The target is the regulatory protein RecX from Haemophilus ducreyi.

Target sequence: MPKYTAVNYLIYLLSKRDYSEYDLRNKLIQKQYDTDEIEHAIQQAQLNNWQNDERYCASFIRYRSQQGIGPRRLKQELRLKGIKDYLISEQLQNTEIDWFSLAELLFEKKRPLDWNIKVKQKMWRFMLSRGFYNEHFSHLMDLEEVSKEYE

Starting minibinder sequence: DDDDADDDRFWSPANHKGFMRALREVFRMIPKKFHAAVSRKAKQYGLRFLRLMLRRLRNRDITTDAQVRQFFQ

Backbone model:
């Protein structure tokens, strides 16, 4: 039997960082609390605003975008956290994050020394893998090509 | 480790200095009318509840009287 109630353990977890409802539930399952006790703890946390998926989603977007993760990959990661698609879409639409500016920052950090078709293809794949759409960075590719022509 | 719930200092009044410091911090951030209710909830859940409340207050996740009341109902 667990040493502490599910509510007590939940408060401990949330005092350290935010959790999605899905991840919080999984933590309680891992501690082997009964299903009824888990559901009671989750319901109390949400009723008292100790846990909130909208707040979690907003914080996750800010945190991961600062690590150079774009919106396509953010959507994938948030789905794995159990956040519903409508909430993910709403939060990405309402964010003040400028994806074009973040794509430029990431491109500058990874700017290659040489520019040829192989390097261009690698940068293109890299930017896509970080979760940016082509529209966010295609102009950076064009500017780099022109710049190298005048060198 | 996130699962280290065996630290009795955080579950008991034995960590009196930390508890009182956190309680005073919360009191500075909420109206006096809520202080007794917060104290009762903090006695029930301990220092970790106060730390959770401080996280929400400092991050501006709770800012109105209704939101403060919701937190400890």
């Amino acid at each position: 039997m667990p040493k502490y109630t599910a509510v007590n353990y939940l408060i401990y977890l949330l005092s350290k960082r935010d959790y999605s409802e899905y991840d919080l539930r999984n933590k309680l399952i891992q501690k082997q609390y009964d299903t009824d006790e888990i559901e009671h703890a989750i319901q109390q946390a949400q009723l008292n605003n100790w846990q909130n998926d909208e707040r979690y989603c907003a914080s996750f977007i800010r945190y991961r975008s600062q690590q150079g993760i774009g919106p396509r990959r953010l959507k994938q990661e948030l789905r794995l956290k159990g956040i519903k698609d409508y909430l993910i879409s709403e939060q990405l639409q309402n964010t003040e994050i400028d994806w074009f500016s973040l794509a430029e920052l990431l491109f500058e950090k990874k700017r290659p020394l040489d520019w040829n078709i192989k390097v261009k293809q690698k940068m293109w794949r890299f930017m896509l893998s970080r979760g940016f759409y082509n529209e966010h960075f295609s102009h950076l590719m064009d500017l780099e090509e022109v710049s190298k022509e005048y060198e | 480790d996130d699962d280290d719930a065996d630290d009795d200092r955080f579950w008991s009044p034995a960590n009196h200095k930390g508890f009182m410091r956190a309680l005073r911090e919360v009191f500075r951030m909420i109206p006096k009318k809520f202080h007794a209710a917060v104290s009762r909830k903090a006695k029930q859940y301990g220092l970790r509840f106060l730390r959770l409340m401080l996280r929400r207050l400092r991050n501006r996740d709770i800012t109105t009287d209704a939101q403060v009341r919701q937190f400890f109902q």

Every rise, fall or lack of change in affinity described here, like every structure, is computed rather than measured.

## Design 1

What happens when the binder takes Asp7Leu, Phe10Met and Arg56Leu together?

Prediction: Affinity is expected to increase slightly, and this design becomes the parent, the base for further substitutions. Previously without steady contacts, positions 7 and 10 now lie against target Tyr12, with Leu7 also reaching Tyr4. Leu56 gives up a salt bridge to target Asp18 and a hydrogen bond to the Trp50 backbone, but removes a positive charge beside target Arg55. No substitution can be credited alone.

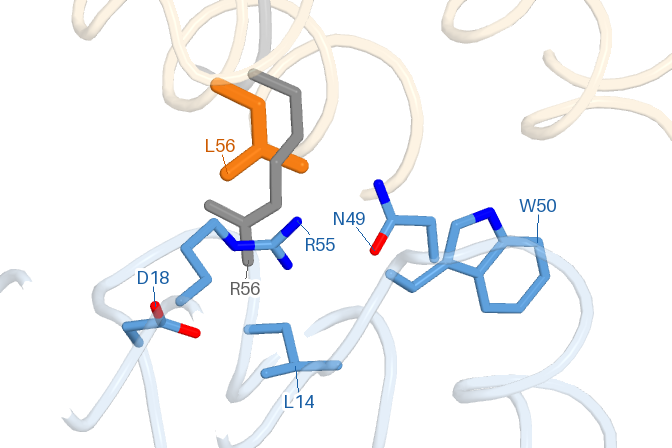
Arg56Leu, with the old side chain gray, the new one orange, and target residues including Asp18, Trp50 and Arg55 blue. Dashes in these pictures mark polar contacts in a single prediction; the text goes by what most predictions agree on, which may be fewer bonds.

## Design 2

How does Gln73Leu, at the binder's C-terminus, affect binding?

Prediction: Predicted affinity is far lower, so the parent stays. The backbone of Gln73 hydrogen-bonds to target Asn48, which leucine only grazes. Backbone hydrogen bonds from binder Gln70 and Phe71 also disappear, as does the bond from binder Tyr45 to target Gln44. Glutamine may help seat the whole terminal segment.

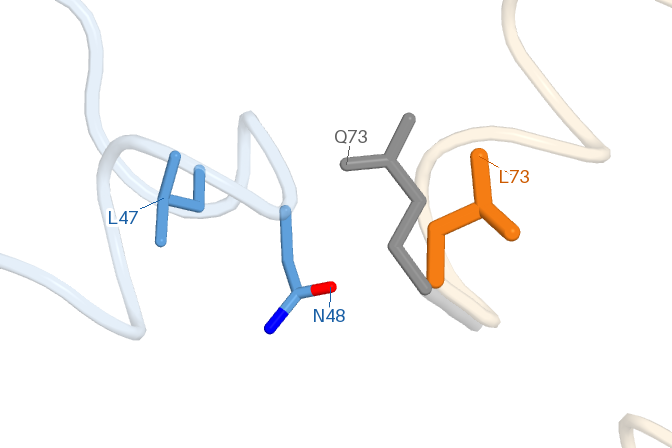
Gln73Leu beside target Leu47 and Asn48.

## Design 3

One residue earlier, in helix 5, what does Phe72Leu do?

Prediction: The substitution is predicted to be helpful and is carried forward. Both side chains make only glancing contact with target Asn48, so the contacts do not explain the gain.

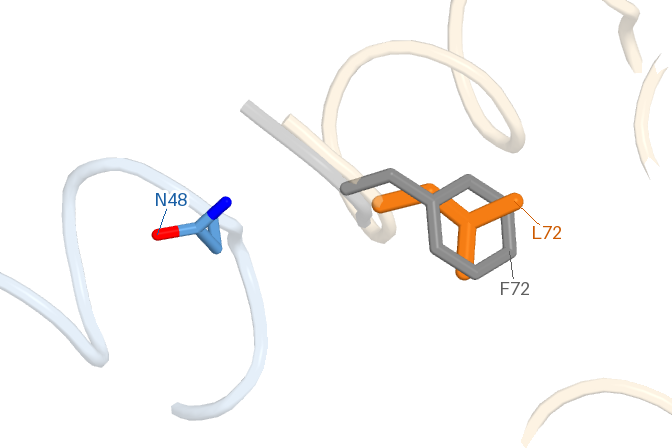
Phe72Leu near target Asn48.

## Design 4

What follows from Tyr45Trp, which enlarges an aromatic side chain in helix 3?

Prediction: Predicted affinity decreases, and Tyr45 is kept. Tryptophan still covers target Val7, Ile11 and Trp50 but lacks tyrosine's hydrogen bond to Gln44. Binder Arg55 also loses its salt bridge to target Asp18. These polar losses may account for the decline.

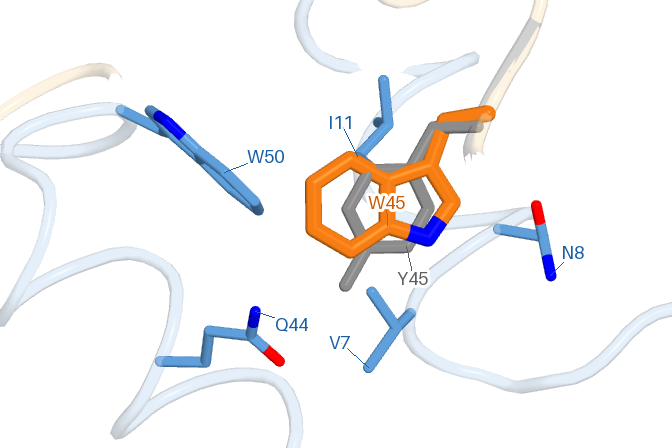
Tyr45Trp among target Val7, Ile11, Gln44 and Trp50.

## Design 5

Phe71Tyr adds a hydroxyl in helix 5. What is its effect?

Prediction: The substitution is predicted to be harmless but is not adopted. The backbone hydrogen bond to target Trp50 survives, while the ring trades its contact with Trp50 for one with Asn49. That bond may matter more than where the ring rests.

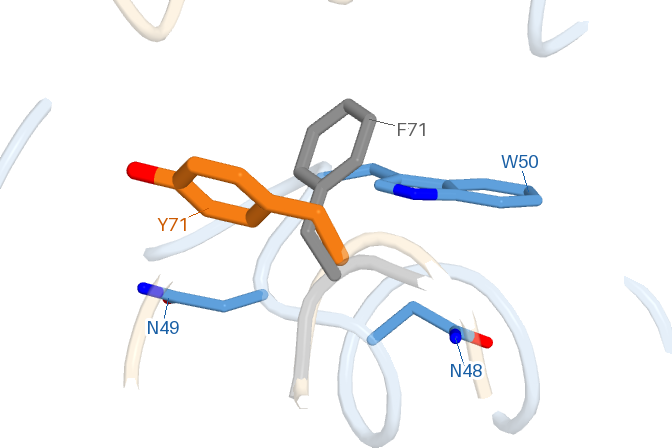
Phe71Tyr with target Asn48, Asn49 and Trp50.

## Design 6

How does helix 4 respond to Leu52His?

Prediction: This is expected to reduce affinity greatly, and the parent stands. Leucine nestles among target Leu14, Ser15 and Trp50. Histidine hydrogen-bonds to the backbones of Leu14 and Trp50 but leaves Ser15, and binder contacts with target Tyr4 and Asn8 are lost elsewhere. The site seems to prefer an aliphatic side chain, perhaps because new hydrogen bonds do not repay the cost of removing a polar ring from water.

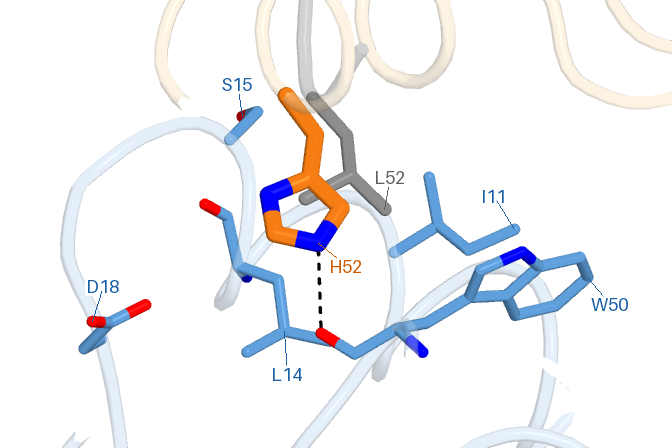
Leu52His against target Leu14, Ser15 and Trp50.

## Design 7

What if Leu56Arg, Asp61Lys and Gln73Arg make the binder more positive?

Prediction: Predicted affinity decreases sharply, and none is kept. Arg56 regains the salt bridge to target Asp18, but both it and Lys61 bring positive charge near target Arg55. Arg73 loses the backbone hydrogen bond to target Asn48. Repulsion and a loosened terminus are both plausible causes, which this design cannot separate.

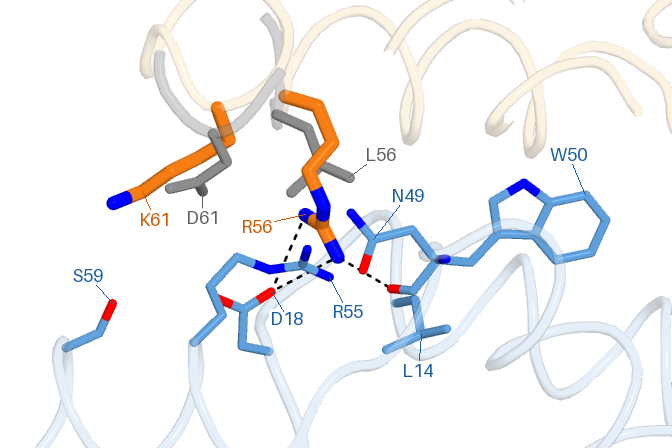
Leu56Arg and Asp61Lys near target Asp18, Trp50 and Arg55.

## Design 8

What comes of combining Leu7Phe, Leu52Asn and Gln73Tyr?

Prediction: Predicted affinity is much lower, leaving the parent in place. The binder cannot be placed reliably on the target, so its new contacts are unknown. The replaced residues touch target Tyr4 and Tyr12, the patch around Leu14, and Asn48, respectively. Designs 2 and 6 cast suspicion on positions 73 and 52, though neither is isolated here.

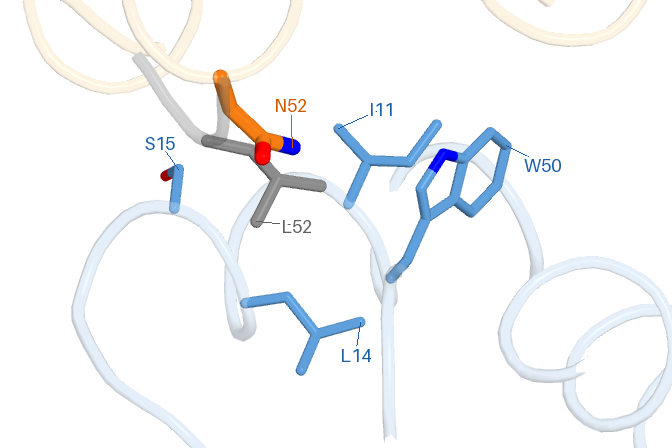
Leu52Asn with target Ile11, Leu14, Ser15 and Trp50.

## Design 9

What does Arg48Pro do early in helix 4?

Prediction: Predicted affinity is slightly higher, making this the new parent. Proline keeps arginine's contacts with target Ile11 and Tyr12 while giving up those with Asn8, including a hydrogen bond. Proline is often tolerated in a helix's first turn and might steady this one, but the contacts alone do not explain the gain.

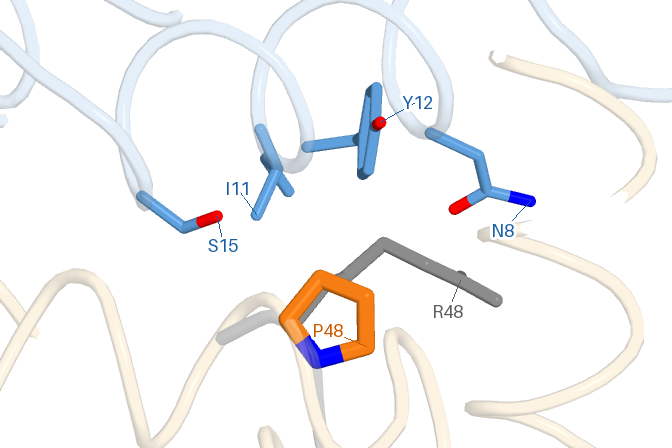
Arg48Pro beside target Asn8, Ile11 and Tyr12.

## Design 10

How do Tyr45Met, Pro48Tyr and Leu52Ile fare together?

Prediction: Predicted affinity is about the same, and the parent is retained. Met45 holds target Ile11 and Trp50 but loses Val7 and Gln44. Tyr48 adds target Ser15, and Ile52 exchanges target Trp50 for Ile11. The hydrophobic patch stays covered, so gains and losses may cancel.

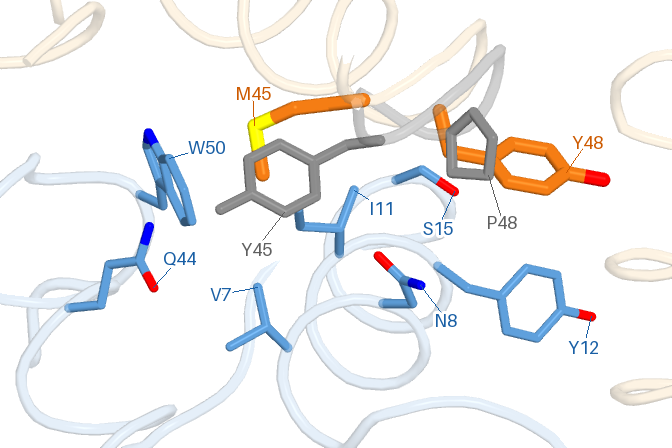
Tyr45Met and Pro48Tyr with target Val7, Ile11, Tyr12, Gln44 and Trp50.

## Design 11

Asp6Ile removes a charge from helix 1. What results?

Prediction: The substitution is predicted to be neutral, and Asp6 stays. Isoleucine still leans on target Tyr12 without aspartate's hydrogen bond, suggesting that this bond is dispensable.

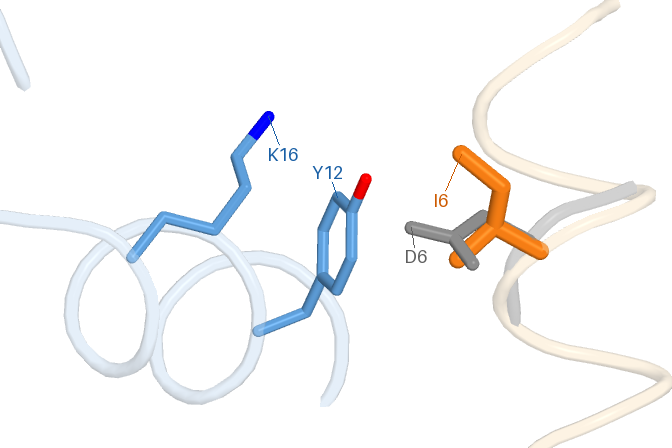
Asp6Ile near target Tyr12 and Lys16.

## Design 12

What if Asp6Ile is joined by Leu7Met and Pro48Ile?

Prediction: Expected affinity hardly moves, so the parent is unchanged. Ile6 again touches target Tyr12, Ile48 keeps proline's partners, and Met7 additionally reaches target Asn8 and Tyr9. Binder Met10 and Trp11 meanwhile lose target Tyr12 and Tyr4, respectively, so packing appears merely redistributed.

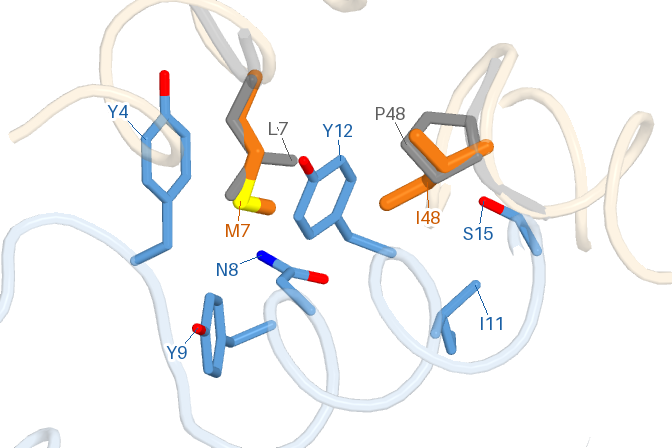
Leu7Met and Pro48Ile among target Tyr4, Asn8, Tyr9, Ile11 and Tyr12.

## Design 13

What is the effect of Asp4Tyr near the binder's N-terminus?

Prediction: It is predicted to be harmless, though it is not carried forward. A salt bridge to target Lys31 gives way to packing against Lys3, Tyr4, Tyr9 and Lys31 and a hydrogen bond to Tyr33. Binder Asp3 also loses its hydrogen bond to target Tyr12. The exchange seems roughly even.

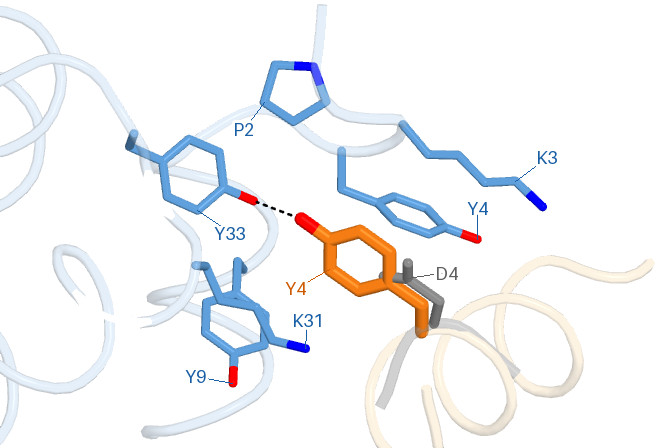
Asp4Tyr with target Lys3, Tyr4, Tyr9, Lys31 and Tyr33.

## Design 14

Back in helix 3, how does Tyr45Thr compare with the parent?

Prediction: It is predicted to be very harmful and is set aside. No dependable binding arrangement emerges. Threonine is probably too short to cover target Val7, Ile11 and Trp50 as tyrosine does, whereas tryptophan and methionine both reach that patch.

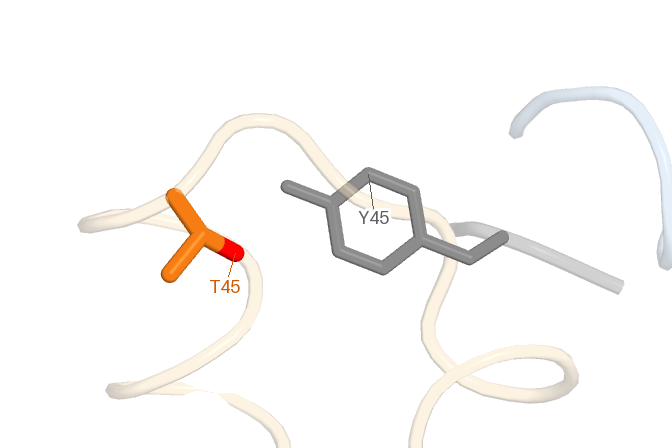
Tyr45Thr, with the old binder overlaid on the new pose and no target residue near enough to draw.

## Design 15

What do Asp6Glu, Arg51Ala and Arg60Gly do in combination?

Prediction: Predicted affinity is essentially unchanged, and the parent remains. Glu6 keeps the contacts with target Tyr12 and adds a salt bridge to Lys16, which may be worth little if exposed to water. Binder position 51 only brushes target Ser15, and position 60 has no lasting contact, before or after.

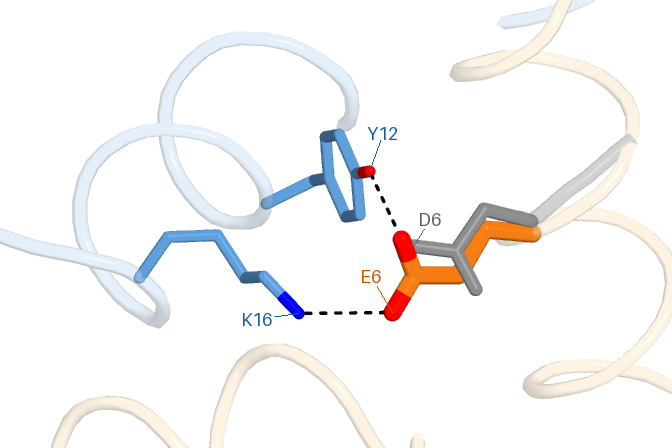
Asp6Glu beside target Tyr12 and Lys16.

## What the predictions favor

The best overall is design 9, which carries Asp7Leu, Phe10Met, Arg48Pro, Arg56Leu and Phe72Leu. Its predicted affinity is far higher than the starting binder's, and its interface is modelled with confidence.

Its sequence: DDDDADLDRMWSPANHKGFMRALREVFRMIPKKFHAAVSRKAKQYGLPFLRLMLRLLRNRDITTDAQVRQFLQ

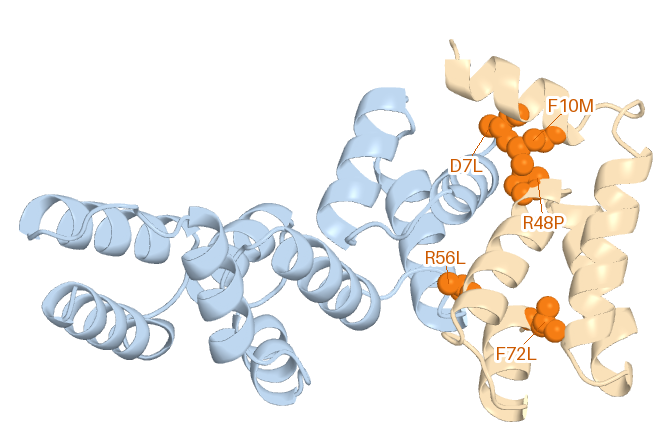
The final complex, with the target pale blue, the binder pale orange and side chains that differ from the start as orange spheres.

The predictions favor hydrophobic cover for target Val7, Ile11, Leu14 and Trp50, supplied by binder Tyr45, Phe49 and Leu52. Position 45 does better with tyrosine than with tryptophan or, especially, threonine, and position 52 suits an aliphatic side chain. Met45 and Ile52 are tolerated together alongside Tyr48.

At the binder's C-terminus, they favor Leu72, phenylalanine or tyrosine at 71, and Gln73, with backbone hydrogen bonds to target Trp50 and Asn48 intact. Binder Arg55 pairs with target Asp18, while Leu56 and Asp61 sit against target Arg55. In helix 1, nonpolar residues at 7 and 10 meet the target's tyrosines, and positions 4 and 6 accept varied chemistry. At 48, proline has a slight edge over arginine.

The predictions argue against a polar residue at 52, a short one at 45, replacing Gln73 and, less certainly, adding positive charge near target Arg55.